# Shaping a minibinder for a bacterial nuclear transport factor 2 family protein

The target was a bacterial nuclear transport factor 2 family protein: MKKIFLSILILVISTESFAERTDSIPANPADVSTSDAIIKAVYDVISGPAGEKRNWDRMRTLFMPNARMMPTGKTQTGEGAIRTYSVEDYINGLGPILEANGFFETEIGRKTEQYGNILHAFSSYESRKTKADEKPFIRGINSFQLWNDGQRWWVLSILWESESKENPIPEKYIDKKPKATSIDQ

The starting minibinder was: MLTKAEFYLRKHFFGSLAQFAYEDGDEAALQKQVKQLEKAVKQRFPGATKKEVKELVKEILRGFGVELNN

Predicted complex (target, then binder):
Amino acid sequence: MKKIFLSILILVISTESFAERTDSIPANPADVSTSDAIIKAVYDVISGPAGEKRNWDRMRTLFMPNARMMPTGKTQTGEGAIRTYSVEDYINGLGPILEANGFFETEIGRKTEQYGNILHAFSSYESRKTKADEKPFIRGINSFQLWNDGQRWWVLSILWESESKENPIPEKYIDKKPKATSIDQ
Amino acid sequence: MLTKAEFYLRKHFFGSLAQFAYEDGDEAALQKQVKQLEKAVKQRFPGATKKEVKELVKEILRGFGVELNN
């Protein structure tokens, strides 16, 4: 009677939840074992030559299920409204563009603060169509929010803004390459 | 057809690239982004006329500090 109906309901709910979970691919431990690794994995997974499919399943393993991706910046009218996108929105919206055109995003500086299981990073980037391009076609800062659940690191959000002429990336956010021959300095 | 989210992501992506190219004085790179924005607008609004597409792209680009001469 009531016990039979309750058992049937629980079983149906459990079956649906289980089916949805079996679509998930586990993260590679090497991608998520350190905060440095997971940030590098984000840059690596979106990068590749024109015509190459990216491993979007690897991308999905790096982010919390409800992670937020948030491009932003100011317009001349001050309309810089921030919008929240899912990882799937990013993959479906930009994935085909990155794959068709070629896209290599590399980190050029990082500042981090960590407290226990939380970390944030200001990760300065530049992007090229090919690795051989002399100049990037864009630079900016990715603001990462990371979390460690005791087993691995997760990306909770990335908020980013592109560099502009009126707002150049401060030099403190760009790693200075050593000048090996500069003895007088 | 592009969803709203997909369109806004492409708008921000190509708009940012266009702004960078514009500030760098790279007209060829700018025009590549203009064409990509026109494509995204057509994919989002397939009933839009050529004039409407061009005007919307100009409006988008003004938001990124880019003023087209065409």
């Amino acid at each position: 009677m009531k016990k039979i109906f309750l058992s049937i309901l629980i079983l149906v709910i459990s079956t649906e939840s289980f089916a949805e979970r079996t679509d998930s691919i586990p993260a590679n431990p090497a991608d998520v074992s350190t905060s440095d690794a997971i940030i590098k994995a984000v840059y690596d997974v979106i990068s590749g030559p024109a015509g190459e499919k990216r491993n979007w399943d690897r991308m999905r393993t790096l982010f919390m299920p409800n992670a937020r991706m948030m491009p932003t910046g100011k317009t001349q009218t001050g309309e810089g409204a921030i919008r929240t996108y899912s990882v799937e929105d990013y993959i479906n919206g930009l994935g085909p563009i990155l794959e068709a055109n070629g896209f290599f995003e590399t980190e050029i500086g990082r500042k981090t603060e960590q407290y226990g299981n939380i970390l944030h990073a200001f990760s300065s980037y530049e992007s090229r169509k090919t690795k051989a391009d002399e100049k990037p076609f864009i630079r900016g800062i990715n603001s990462f929010q990371l979390w460690n659940d005791g087993q691995r690191w997760w990306v909770l959000s990335i908020l980013w803004e592109s560099e502009s002429k009126e707002n150049p990336i401060p030099e403190k956010y760009i790693d200075k390459k050593p000048k090996a021959t500069s003895i007088d300095q | 057809m592009l969803t709203k989210a997909e369109f806004y992501l492409r708008k921000h992506f190509f708009g940012s690239l266009a702004q960078f190219a514009y500030e760098d004085g790279d007209e060829a790179a700018l025009q590549k982004q203009v064409k990509q924005l026109e494509k995204a607008v057509k994919q989002r609004f397939p009933g839009a006329t050529k004039k409407e597409v061009k005007e919307l792209v100009k409006e988008i680009l003004r938001g990124f500090g880019v003023e087209l001469n065409n």

Every structure and change in binding described here was predicted by computer, not measured.

## The first helix and its central contacts

Round one put glutamate in place of the binder's Tyr8, which lay against the target's Arg83 and Tyr85. Carrying this swap, the binder was predicted to bind better, and it became the incumbent, the design to build on and beat. Glu8 kept both neighbours, adding a salt bridge to Arg83 and a hydrogen bond to Tyr85. Pairing opposite charges probably helped.

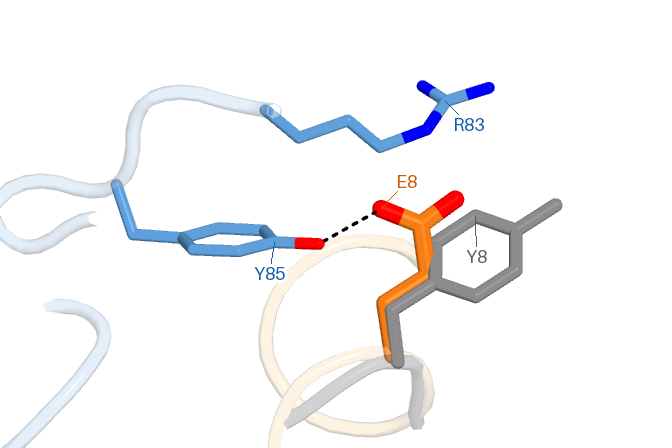
Glutamate (orange) in place of Tyr8 (gray), with the target's Arg83 and Tyr85 (blue). These views use one predicted model apiece and draw its polar contacts as dashes; the discussion ignores those that don't recur across predictions.

Round two combined methionine in place of Leu9, which touched the target's Pro71, Tyr85, Asp89 and Leu94, with alanine in place of Leu17, which touched its Phe137 and Ile138. Introducing both brought a decline in predicted binding. Met9 kept Tyr85 and Leu94 and reached the target's Tyr90, while Ala17 kept only Phe137. Either swap could have loosened the fit.

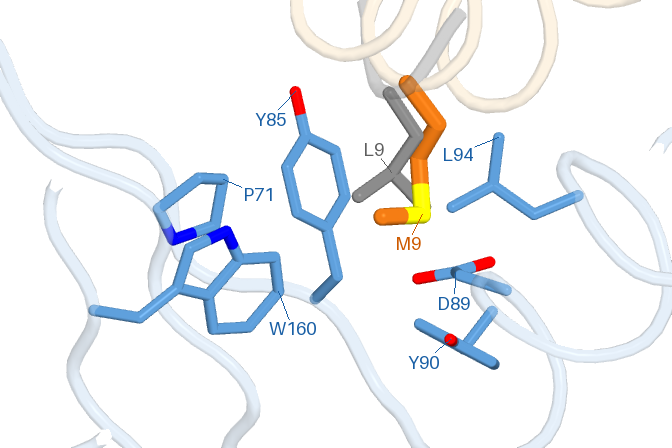
Methionine in place of Leu9, near the target's Tyr85, Tyr90 and Leu94.

Round three tried lysine in place of Phe13, whose ring nestled among the target's Leu94, Ile97, Leu98 and Phe103. The swap left a far weaker predicted binder that could not be reliably placed on the target. Burying a charge in that oily pocket was probably too costly.

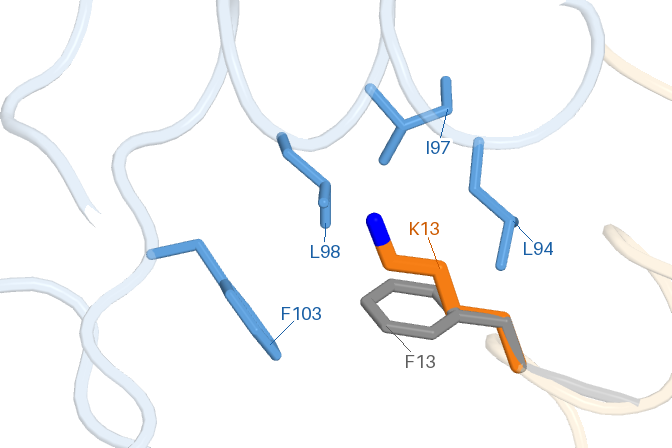
Lysine in place of Phe13, overlaid on the earlier pose beside the target's Leu94, Ile97, Leu98 and Phe103.

## Around the target's Phe137 and Lys165

Round four put serine in place of Leu17, a neighbour of the target's Phe137 and Ile138. With serine, the design was expected to bind much like the incumbent, which stayed. Ser17 touched only Phe137, but the binder's Phe13 and Phe20 gained contacts with the target's Phe137 and Arg139 respectively, perhaps compensating.

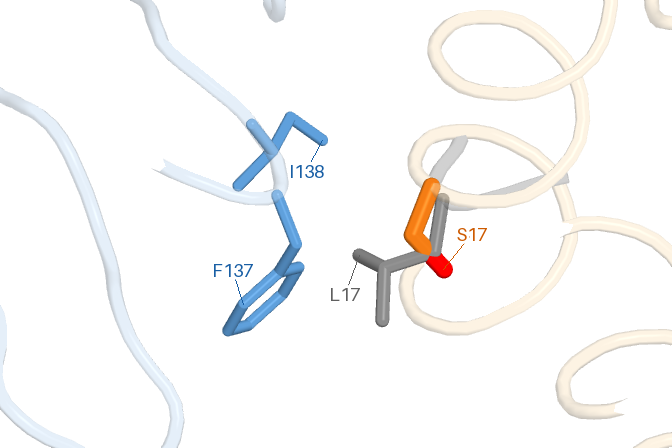
Serine in place of Leu17, with the target's Phe137 and Ile138.

Round five tested lysine in place of Glu23, which rested on the target's Ser164 and Lys165 and hydrogen-bonded to the latter's backbone. The result was a drop in modelled binding. New salt bridges joined Lys23 and the binder's Asp24 to the target's Glu166 and Lys165 respectively. However, the hydrogen bond vanished and the binder's Phe20 left the target's Phe137 and Ile138, losses that may have outweighed the gains.

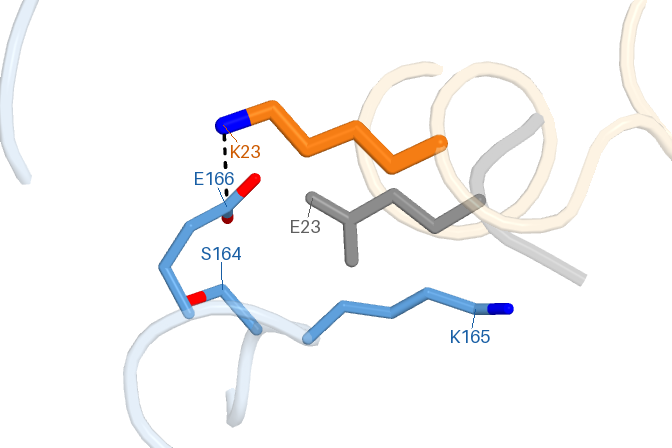
Lysine in place of Glu23, with the target's Ser164, Lys165 and Glu166.

## The target's Gly93 helix and its surroundings

Round six paired glutamate in place of Arg10 with aspartate in place of Gly65. Arg10 had leaned on the target's Gly93 and Ile97 and hydrogen-bonded to the Gly93 backbone, while Gly65, in a loop, grazed the target's Gln76. These swaps made a much weaker predicted binder, with no dependable bound arrangement. Losing Arg10's contacts was a plausible cause, though neither swap was tested alone.

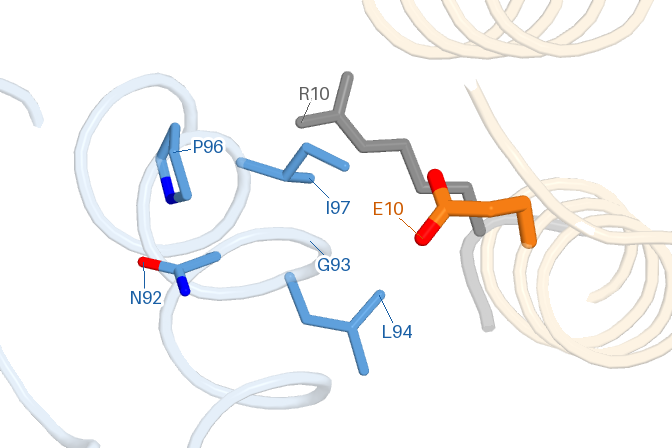
Glutamate in place of Arg10, near the target's Gly93 and Ile97.

Round seven placed tryptophan where Leu17 had met the target's Phe137 and Ile138. Carrying it, the binder was predicted to bind far worse. Trp17 additionally reached the target's Ile97 and Phe103, but the binder's Phe13 lost Ile97 and its Leu9 lost the target's Leu94. The bulky ring seemed to disturb the central packing.

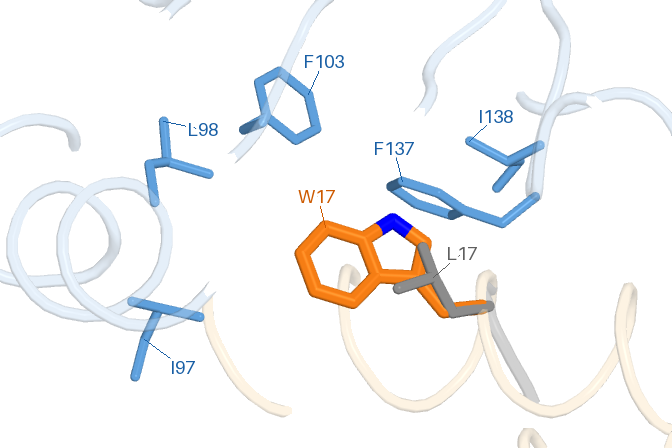
Tryptophan in place of Leu17, near the target's Ile97, Phe103, Phe137 and Ile138.

Round eight put asparagine in place of Arg10, the partner of the target's Gly93 and Ile97. Introducing it produced a steep decline in computed binding. Asn10 preserved the hydrogen bond to Gly93 but none of the packing, suggesting that arginine's long side chain mattered.

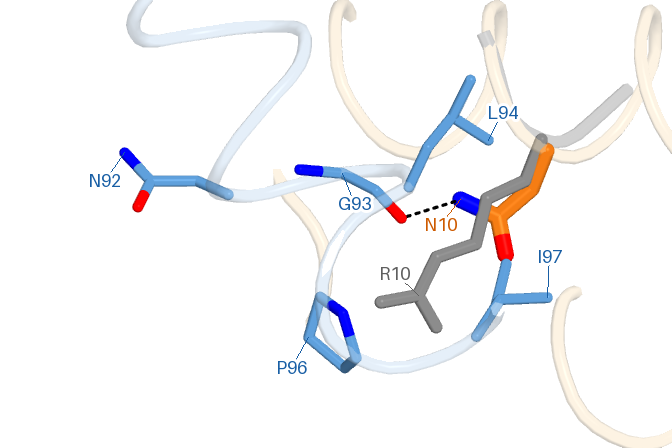
Asparagine in place of Arg10, near the target's Gly93 and Ile97.

Round nine tried glycine in place of Ala5, which sat against the target's Tyr85 and Asp89. Swapping it in left a far weaker predicted binder. Gly5 only brushed Tyr85, and the binder's Glu8 lost its hydrogen bond to that residue. Besides removing a well-placed methyl group, flexible glycine may have destabilized the helix.

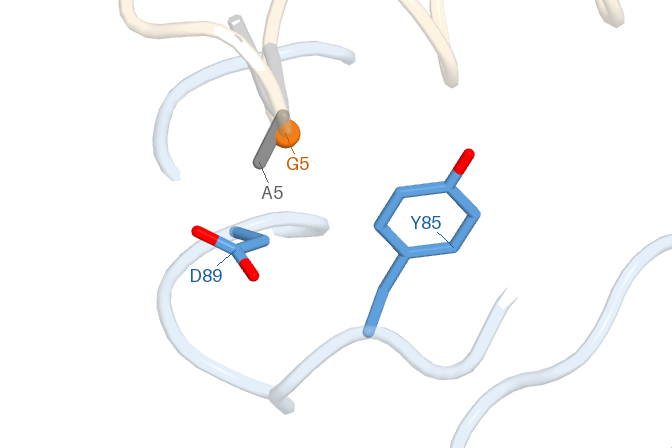
Glycine in place of Ala5, with the target's Tyr85 and Asp89.

## From the target's Lys135 to Ile138

Round ten put glutamate in place of Asp24, which formed a salt bridge with the target's Lys135. This variant was expected to bind about as well as the incumbent and was not kept. Glu24 found no lasting partner, so the bridge probably contributed little.

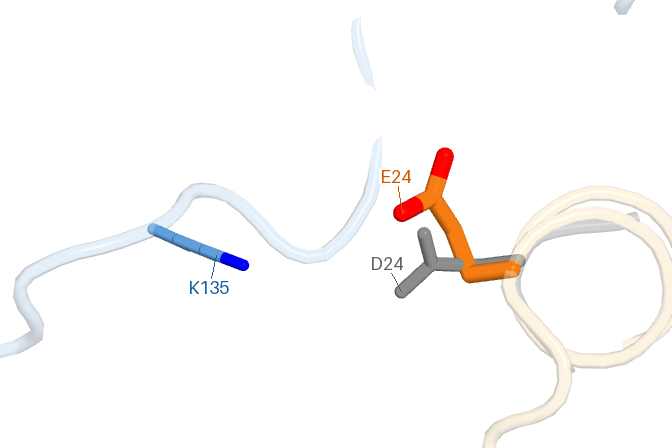
Glutamate in place of Asp24, with the target's Lys135.

Round eleven tested isoleucine in place of Leu17, beside the target's Phe137 and Ile138. It brought an improvement in predicted binding, and Ile17 joined Glu8 in the incumbent. Ile17 touched only Phe137, as serine had, so the contacts did not explain the gain.

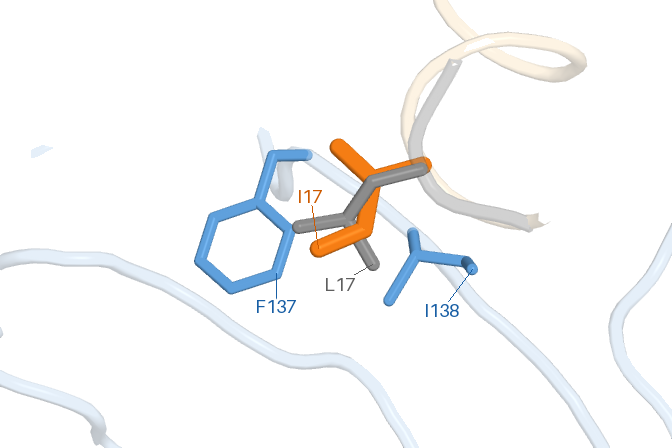
Isoleucine in place of Leu17, with the target's Phe137 and Ile138.

## The hydrophobic pocket and its flanks

Round twelve put isoleucine in place of Phe13, in the pocket lined by the target's Leu94, Ile97, Leu98 and Phe103. The swap yielded a much weaker modelled binder. Of those four, Ile13 reached only Leu94, and the binder's His12 lost its hydrogen bond to the target's Thr72 backbone. Hydrophobicity without the ring's size and shape was apparently not enough.

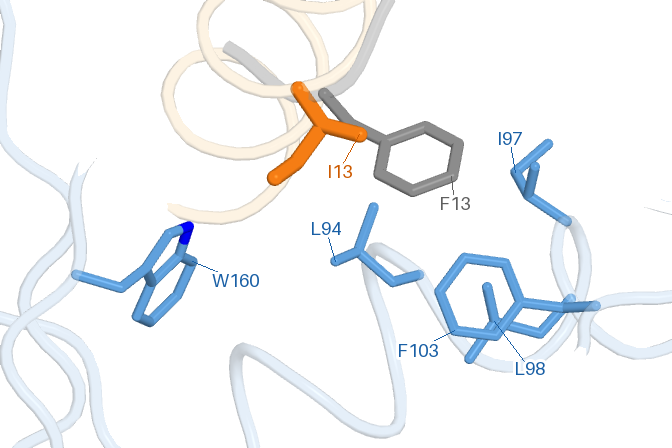
Isoleucine in place of Phe13, near the target's Leu94, Ile97, Leu98 and Phe103.

Round thirteen combined arginine in place of Glu8, then hydrogen-bonded to the target's Tyr85, with histidine in place of Arg10, which contacted its Gly93 and Ile97. Carrying both, the binder was predicted to bind far worse. Both positions kept their hydrogen bonds, but Arg8 sat near the target's positive Arg83, and His10 no longer lay against Gly93. Repulsion, poorer packing or both could have been responsible.

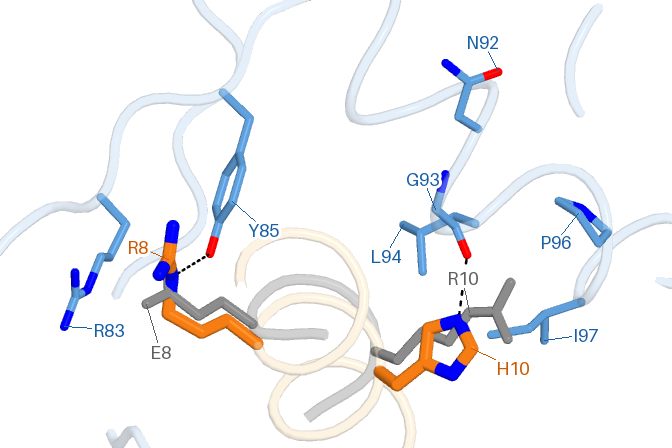
Arginine in place of Glu8 and histidine in place of Arg10, near the target's Arg83, Tyr85, Gly93 and Ile97.

Round fourteen paired alanine in place of Lys11, which had no consistent target contact, with threonine in place of Phe20, which rested on the target's Phe137 and Ile138. Together they improved computed binding, and both entered the incumbent. Ala11 also lacked a partner, and Thr20 merely skimmed the target's Phe137, Ile138 and Glu163. The contacts offered no clear reason, and neither swap could be credited alone.

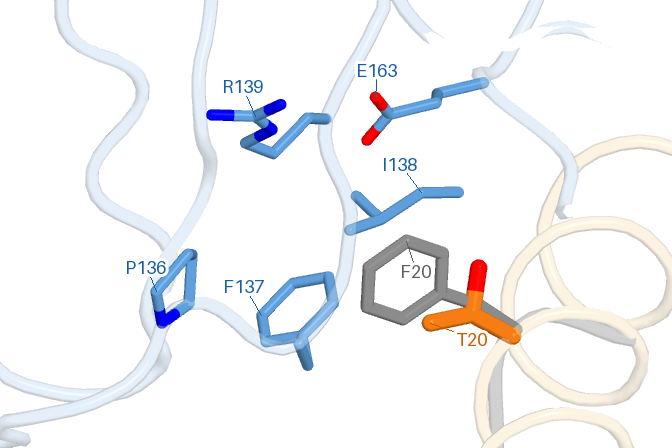
Threonine in place of Phe20, near the target's Phe137, Ile138 and Glu163.

Round fifteen tried leucine in place of Ala5, next to the target's Tyr85 and Asp89, and threonine in place of Ile17, next to its Phe137. Swapping these in left a weaker predicted binder. Leu5 lost Asp89, while Thr17 still met Phe137. Extra bulk at the first site or polarity at the second might have contributed.

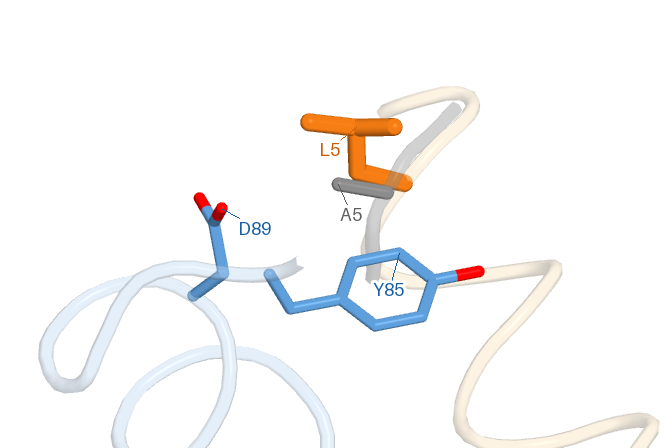
Leucine in place of Ala5, with the target's Tyr85 and Asp89.

## The whole interface

The best design came from round fourteen, carried Glu8, Ala11, Ile17 and Thr20, and was predicted to bind far better than the start: MLTKAEFELRAHFFGSIAQTAYEDGDEAALQKQVKQLEKAVKQRFPGATKKEVKELVKEILRGFGVELNN

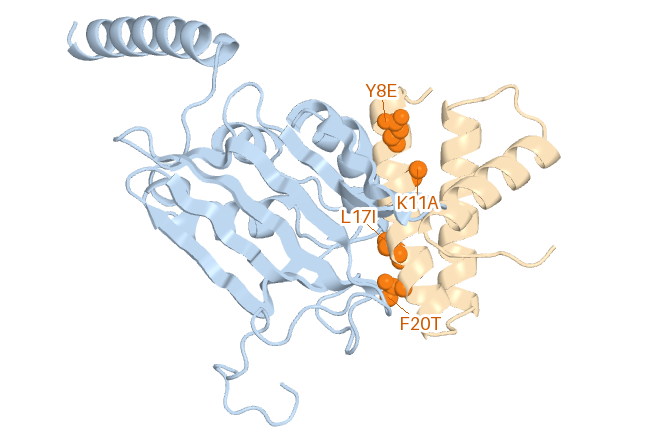
The final complex, with the target pale blue, the binder pale orange and side chains changed from the start as orange spheres.

The predictions favored an interface carried by the binder's first helix: an aromatic Phe13 filling the hydrophobic pocket, a long Arg10 lying along the target's Gly93 and Ile97, a small Ala5 against its Tyr85, and an acidic Glu8 facing its Arg83. The binder's Leu9 and Glu23 also appeared worth keeping, though Leu9 was never changed alone. Isoleucine did best at position 17, while position 20 needed no aromatic ring, at least alongside Ala11.

On the binder, the predictions argued against a charged or smaller residue at 13, a shorter one at 10, glycine at 5, tryptophan at 17, lysine at 23 and, less certainly, a positive charge at 8. Preserving the central fit appeared to matter more than adding contacts around it.